The surface that this antibody Fv covers on transcription elongation factor 1 homolog, a eukaryotic protein, is made mostly of β-strands and their adjoining loops. The strands display lysines and serines among aromatic and aliphatic side chains, while the loops offer hydrophobic surface and exposed backbone.

Target: MGKRKSSSKKPTGSKRPPPLDTVFTCLFCNHEKAVSCKIDEKARIGYLSCKICGQKFSADTNPLDQPIDVYSLWIDACEDVANEQER

Starting antibody: VH: QVQLVQSGAEVKKPGSSVKVSCKASGGTLNNYMISWVRQAPGQGLEYLGWINIEYDYTKYNEKFKGRVTITADKSTSTAYMELSSLRSEDTAVYYCARPDYDFDLDDDNSSYWGQGTMVTVSS VL: DVVMTQSPLSLPVTLGQPASISCRSSQSFLGGRRYEFLYWFQQRPGQSPRRLIYKVSTRDSGVPDRFSGSGSGTDFTLKISRVEAEDVGVYYCMQDLLARLTFGQGTKLEIK

Predicted structure:
């Protein structure tokens, strides 16, 4: 039984099929399948990075969050940053 | 051991251009991302831009947009930074580096800095 | 753009005494989300910078445990519990919010 090496892949919800989409389109460079999202279940931290334009993000996650939820949090954070610059 | 090795020191006249090379050796850089940072004598670190060598994607500090061109040769894992229209205030040590952390590259998240390239702009 | 402001800019310290360097961001990082992309670098005289801390508080390999990082929001701190002669140099904080790298002005640590 080989061990799985992957810091980007964690099972959530043991009864589900293989993990949902964990790569996404980058909001900044618009490349498809460029953004990876991962969740560290022990630390309850979600991570995001774009392999092309280097965008990075992290946020606290809830126990049932999936990689797509980290992506959604990223979109929200980008909106929050833009709103802060405008006031 | 990955090392970033830069080209040698340059002395340039105002109005000319300089092109500094930065070669990765001694291993594999995940995604080949290289940043350029300079330091004028007695001054702090100033970011110029970076390149993702694998995808030939570049990003520039807007303060240097129009004067800085960053390129790479993927086959040799070498990045280049060219600064044009040189002025005396461009006298600095120029570094290439991978200074930041990326969770997706957990295999090697070490920080790497080249040895620096002194560029002197004088009449 | 985000401005990183360090304090103090000059830090004379007696050998064996603690040192503390502050770094403040002009913007709140990510609207109160957990911030993980703040870094500390050391530049010894005549050398290239060396990363000491990433993810606010995580030491790089080979960095002595007398170095520690902390902070949240817009305020971050690098502490050296007992300064040694080899710690002389300039210290920089850095952030890469939305892949835009910025450095603090630097703090020059000297032995007095």
């Amino acid at each position: 039984m080989g061990k799985r090496k992957s810091s980007s892949k964690k099972p959530t919800g043991s009864k589900r099929p293989p993990p949902l989409d964990t790569v996404f389109t980058c909001l900044f460079c618009n490349h498809e399948k460029a953004v990876s999202c991962k969740i560290d279940e022990k630390a309850r931290i979600g991570y995001l990075s774009c392999k092309i334009c280097g965008q990075k993000f992290s946020a606290d996650t809830n126990p049932l969050d999936q990689p797509i939820d980290v992506y959604s949090l990223w979109i929200d954070a980008c909106e929050d940053v833009a709103n802060e610059q405008e006031r | 051991q990955v090392q970033l090795v830069q080209s040698g020191a340059e002395v340039k006249k105002p109005g000319s251009s300089v092109k500094v090379s930065c070669k990765a050796s001694g291993g594999t850089l995940n995604n080949y991302m290289i940043s350029w940072v300079r330091q004028a004598p007695g001054q702090g670190l100033e970011y110029l831009g970076w390149i993702n060598i694998e995808y030939d994607y570049t990003k520039y500090n807007e303060k240097f947009k129009g004067r800085v061109t960053i390129t790479a040769d993927k086959s040799t894992s070498t990045a280049y930074m060219e600064l044009s229209s040189l002025r005396s205030e461009d006298t600095a040590v120029y570094y290439c580096a991978r200074p930041d952390y990326d969770f997706d590259l957990d295999d090697d998240n070490s920080s790497y800095w080249g040895q620096g390239t002194m560029v002197t702009v004088s009449s | 753009d985000v401005v990183m402001t360090q304090s103090p800019l000059s830090l004379p310290v007696t050998l064996g005494q603690p040192a503390s360097i502050s770094c403040r961001s002009s913007q709140s990082f990510l609207g109160g989300r957990r911030y993980e992309f703040l870094y500390w670098f050391q530049q010894r005289p005549g050398q290239s910078p060396r990363r000491l801390i990433y993810k606010v508080s995580t030491r790089d390999s080979g960095v002595p445990d007398r170095f520690s990082g902390s902070g949240s929001g817009t305020d971050f701190t690098l502490k050296i519990s007992r300064v040694e002669a080899e710690d002389v140099g300039v210290y920089y904080c850095m952030q890469d919010l939305l892949a835009r790298l910025t450095f603090g002005q630097g703090t020059k640590l000297e032995i007095k």

All structures and effects on binding described here come from a prediction model, so they are plausible estimates and not measurements. Antibody residues are marked HC (heavy chain) or LC (light chain) and numbered sequentially along each chain; unmarked residues belong to the target.

In the starting complex, CDR-H2 lies against the loop around Ile52, while CDR-H3 and CDR-L1 cover the strands and CDR-L3 reaches Phe28 and Gln55. Lys56 forms salt bridges with both HC Asp100 and LC Asp96. Each design is made from, and compared with, the best one so far, called the baseline.

The first change, LC Glu36Ile in CDR-L1, is predicted to be neutral. The glutamate rests against Ser58, and isoleucine extends that contact to Ile45 and Tyr47, natural partners for a nonpolar side chain. Elsewhere, LC Arg34 gains a hydrogen bond to the Ala43 backbone, but LC Leu98 loses its backbone bond to Gln55. Gains and losses may cancel, and the change is not kept.

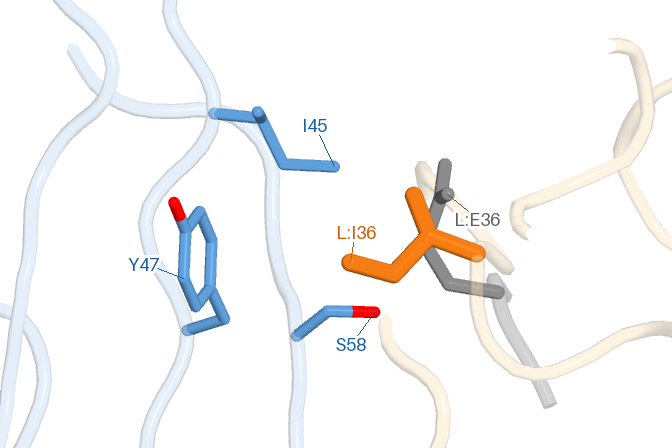
LC Glu36Ile beside Ile45, Tyr47 and Ser58, with the old side chain in gray, the new one in orange and target residues in blue. In every panel, a dashed line is a polar contact in that particular model; some don't hold up in repeat predictions, and the text doesn't count them.

HC Tyr57Phe, in CDR-H2, leaves predicted affinity about the same. Either ring lies against Cys29, Ile52 and Cys53, which suggests that these loops recognize the aromatic surface and have little use for the hydroxyl. The baseline retains tyrosine.

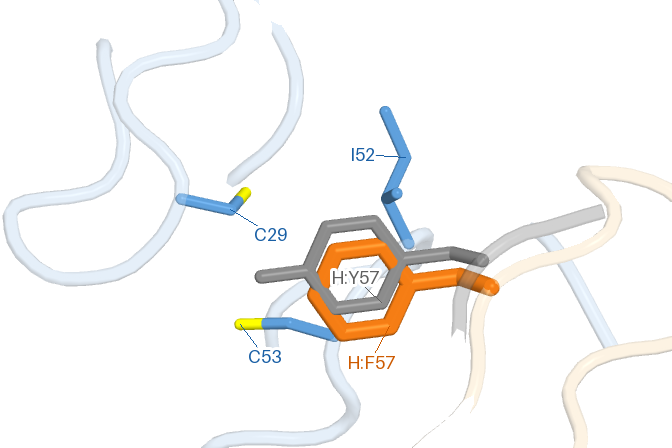
HC Tyr57Phe with Cys29, Ile52 and Cys53.

In CDR-H3, HC Phe103Val is predicted to be tolerated, without gain. Phenylalanine spans Ser36, Lys38, Tyr47, Leu48 and Ser49, whereas the smaller valine meets Ser49 and Lys56 in a shifted pose. A broad footprint is thus no proof that a side chain is indispensable. The baseline is unchanged.

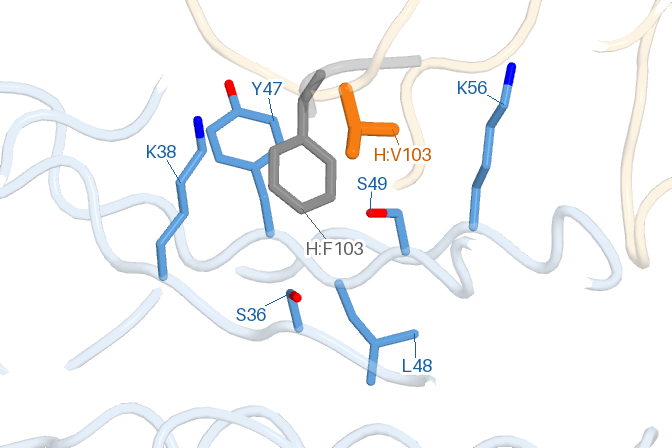
HC Phe103Val with Ser36, Lys38, Tyr47, Leu48, Ser49 and Lys56.

A design combining HC Trp50Ile, HC Tyr55Ile, HC Tyr101Ser and LC Phe37Asp is expected to be a weaker binder and is set aside. In CDR-H2, HC position 50 loses its hold on Cys53 and Gly54, and HC position 55 keeps Ile52 but gives up Lys51. HC Ser101 preserves the backbone hydrogen bond from CDR-H3 to Lys56. In CDR-L1, a ring that covers Lys56, Phe57 and Ser58 gives way to a carboxylate that only grazes the strand. The antibody shifts, and the salt bridge from LC Asp96 to Lys56 breaks. Loss of aromatic packing is a likely cause, although no single change can be blamed.

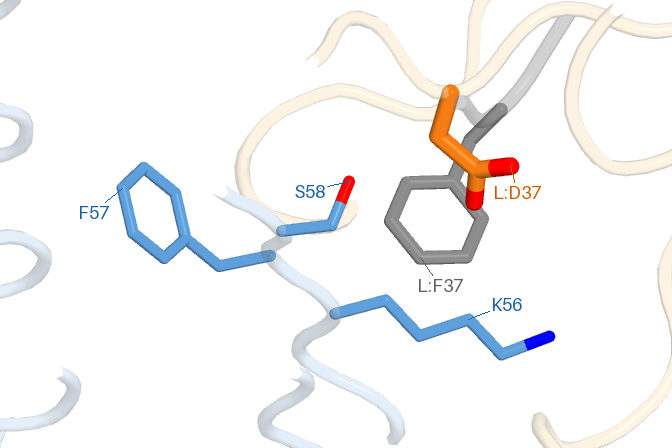
LC Phe37Asp with Lys56, Phe57 and Ser58.

LC Asp96Glu, in CDR-L3, is predicted to stabilize the complex. Both acids pair with Lys56, but glutamate also packs against it, and HC Asp102 now does so too. The extra methylene probably lets the side chain lie along the lysine while still reaching its charge. This design becomes the baseline.

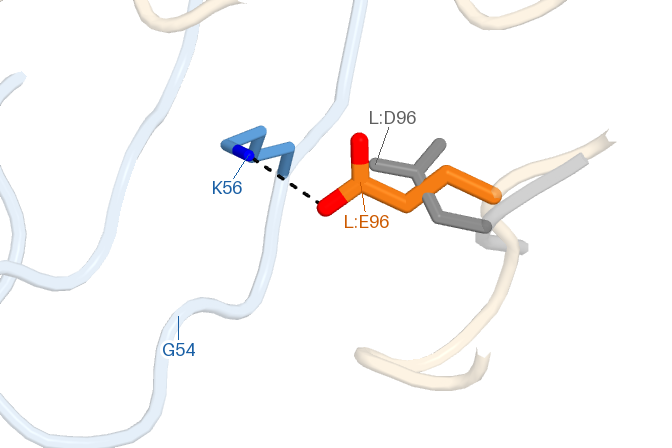
LC Asp96Glu with Gly54 and Lys56.

Made on this new baseline, LC Glu36Ile is predicted to be deleterious. Here the glutamate already touches Ile45 and Ser58, with a backbone hydrogen bond to the latter. Isoleucine keeps these and adds Tyr47, but HC Tyr55 parts from Lys51, and HC Asp102 loses both its hydrogen bond to Ser49 and its packing against Lys56. These heavy-chain losses may outweigh the local gain, and the change is dropped.

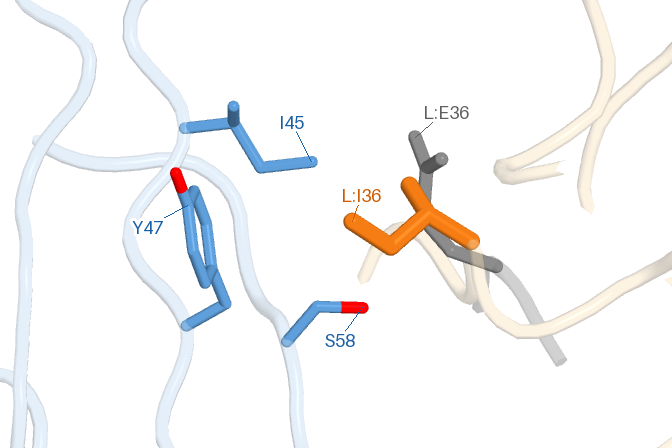
LC Glu36Ile with Ile45, Tyr47 and Ser58.

With HC Pro99Gly, HC Tyr101Val, LC Tyr35Trp and LC Glu36Ile together, predicted affinity is higher. LC Ile36 again adds Tyr47, while LC position 35 only brushes Ser58 with either ring. HC position 99 has no lasting target contact before or after, and HC Val101 lacks the tyrosine's backbone bond to Lys56. The pose shifts: HC Phe103 gains Lys51 and Gly54, and HC Leu105 meets Tyr47, while the HC Asp100 salt bridge to Lys56 and the HC Asp102 bond to Ser49 disappear. Exchanging rigid proline for glycine may help CDR-H3 settle differently, but the contributions cannot be separated. All four changes enter the baseline.

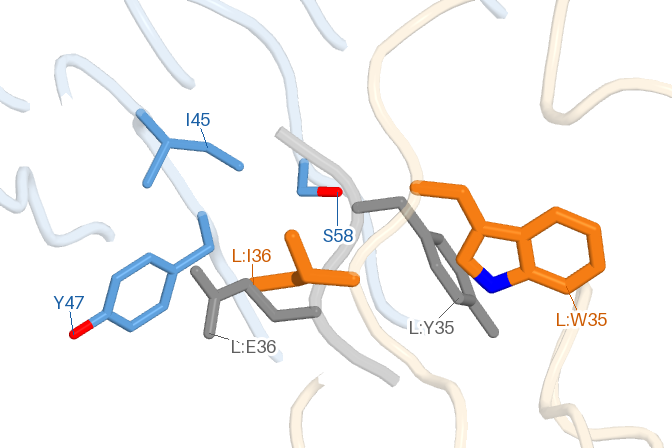
LC Glu36Ile and LC Tyr35Trp with Ile45, Tyr47 and Ser58, the old antibody laid onto the new pose.

LC Leu30Val, in CDR-L1, is predicted to destabilize the complex. Leucine reaches Phe57, whereas valine makes no steady contact and is probably too short to do so. The antibody also moves, and LC Arg34 no longer packs against Asp60. Leucine stays.

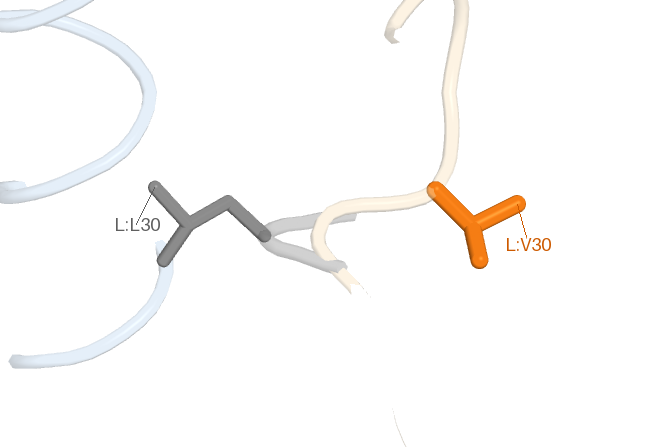
LC Leu30Val, with the old antibody laid onto the new pose and no target residue close enough to draw.

The combination of HC Tyr55Phe, HC Asp106Ser, LC Phe29Val and LC Leu98Ile is predicted to be damaging and is not adopted. HC Phe55 adds Lys51 to the existing contact with Ile52, and neither HC position 106 nor LC position 29 engages the target before or after. The clearest local loss is in CDR-L3, where leucine packs against Phe28 and bonds through its backbone to Gln55, while isoleucine merely skims Gln55. A β-branched side chain may fit poorly there, but the accompanying changes and a shifted pose leave the cause open.

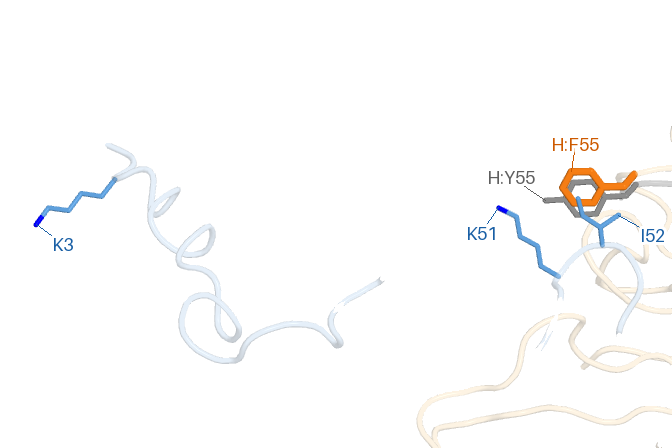
HC Tyr55Phe with Lys3, Lys51 and Ile52.

HC Met33Thr, in CDR-H1, is predicted to be neutral and is not kept. Neither side chain holds the target steadily. The pose nevertheless shifts, with HC Phe103 trading Lys51 and Gly54 for Lys38, which suggests that CDR-H3 has alternative placements of similar value.

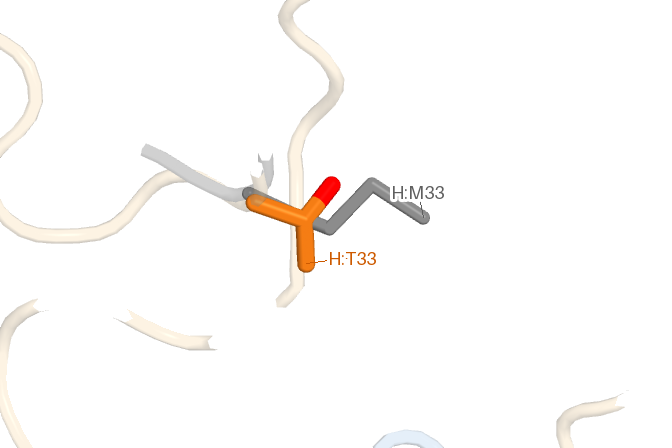
HC Met33Thr, with no target residue close enough to draw.

In the same loop, HC Leu29Ile makes no appreciable difference to predicted affinity. Neither isomer has a persistent target contact, and the interface and baseline remain as they are.

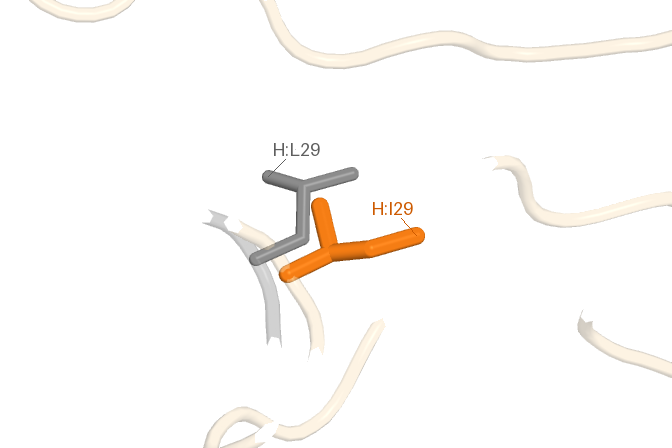
HC Leu29Ile, with no target residue near enough to show.

The design carrying LC Leu98Tyr is expected to be a stronger binder and becomes the baseline. Like leucine, tyrosine packs against Phe28 and makes the backbone hydrogen bond to Gln55, so the contacts alone do not explain the gain. A flat aromatic ring may simply complement Phe28 better than an aliphatic chain does.

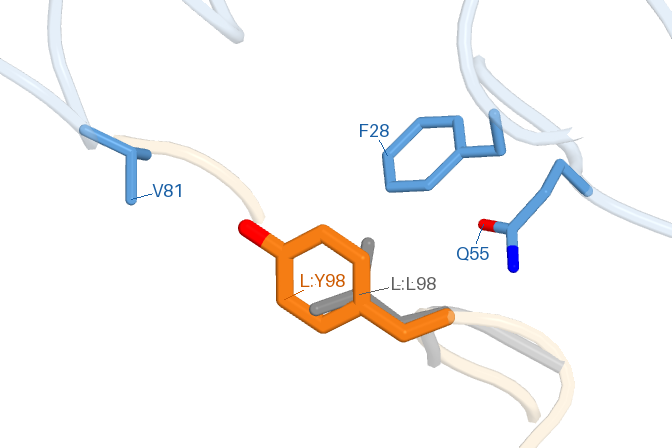
LC Leu98Tyr with Phe28, Gln55 and Val81.

HC Ser110Arg, in CDR-H3, is predicted to be tolerated but brings no advantage. Neither residue engages the target, so the added charge apparently finds no partner there. Serine is retained.

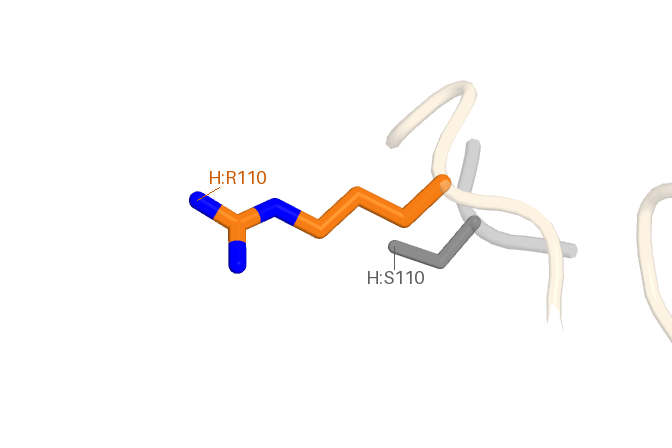
HC Ser110Arg, with no target residue close enough to draw.

With LC Ile36Leu, predicted affinity is lower. Both isomers contact Ile45, Tyr47 and Ser58 and keep the backbone bond to Ser58. The pose shifts, however: HC Asp102 loses its backbone bond to Lys56, and HC Phe103 moves from Lys51 and Gly54 to Tyr47 and Lys56. Side-chain shape in CDR-L1 may therefore influence how the heavy chain sits. The baseline keeps isoleucine.

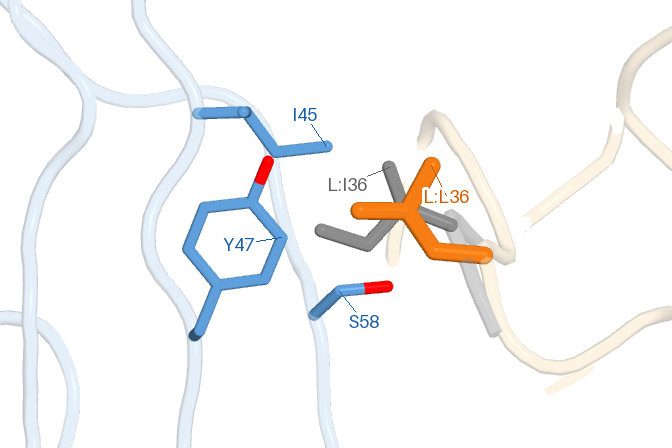
LC Ile36Leu with Ile45, Tyr47 and Ser58.

HC Asn31Asp, in CDR-H1, is predicted to be neutral. Neither the amide nor the acid makes a steady target contact, and the change is not carried forward.

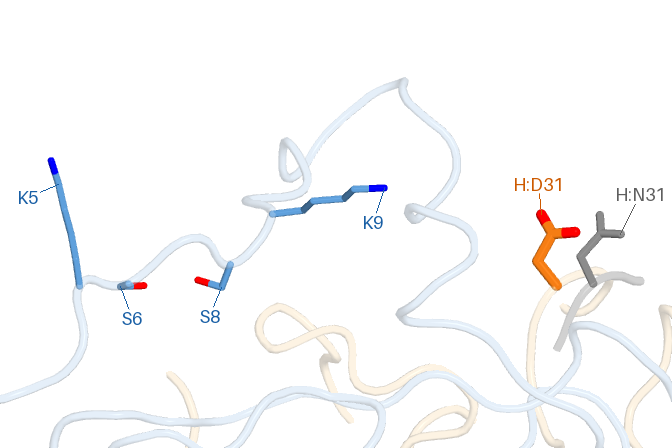
HC Asn31Asp with Lys5, Ser6, Ser8 and Lys9.

The best design overall carries HC Pro99Gly, HC Tyr101Val, LC Tyr35Trp, LC Glu36Ile, LC Asp96Glu and LC Leu98Tyr. It is expected to be a far stronger binder than the starting antibody, and its interface is modelled with confidence.

Final antibody: VH: QVQLVQSGAEVKKPGSSVKVSCKASGGTLNNYMISWVRQAPGQGLEYLGWINIEYDYTKYNEKFKGRVTITADKSTSTAYMELSSLRSEDTAVYYCARGDVDFDLDDDNSSYWGQGTMVTVSS VL: DVVMTQSPLSLPVTLGQPASISCRSSQSFLGGRRWIFLYWFQQRPGQSPRRLIYKVSTRDSGVPDRFSGSGSGTDFTLKISRVEAEDVGVYYCMQELYARLTFGQGTKLEIK

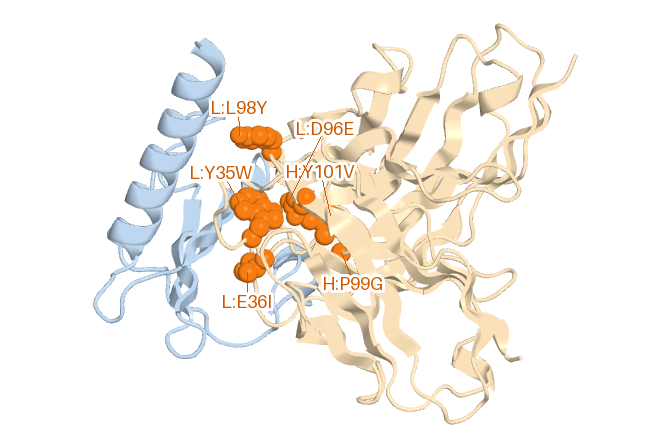
The whole final complex, with the target in pale blue, the antibody in pale orange and side chains that differ from the start as orange spheres.

The predictions favor a binder organized around Lys56 and its strand. Glutamate is preferred to aspartate at LC position 96, where it offers the lysine both charge and packing. HC Asp102 and HC Phe103 bond to that same residue through their backbones, and the rings of LC Trp35 and LC Phe37 cover it along with Phe57. Around this center, shape appears to matter as well as hydrophobicity: tyrosine is favored at LC position 98 against Phe28, leucine over valine at LC position 30 against Phe57, and isoleucine over leucine at LC position 36 against Ile45 and Tyr47. That isoleucine improves on glutamate only as part of a combined change that includes CDR-H3.

At the edges of the final model, CDR-H2 aromatics and HC Phe103 enclose the Ile52 loop, HC Asn52 bonds to its backbone, and HC Leu105 lies across the Tyr47 strand. LC Arg33 and LC Arg34 pair with Asp80 and Asp60, respectively. The predictions argue against stripping several interface aromatics at once, shortening LC Leu30, or assuming that leucine and isoleucine are interchangeable at a contact, and they offer no reward for the single changes tried away from the interface.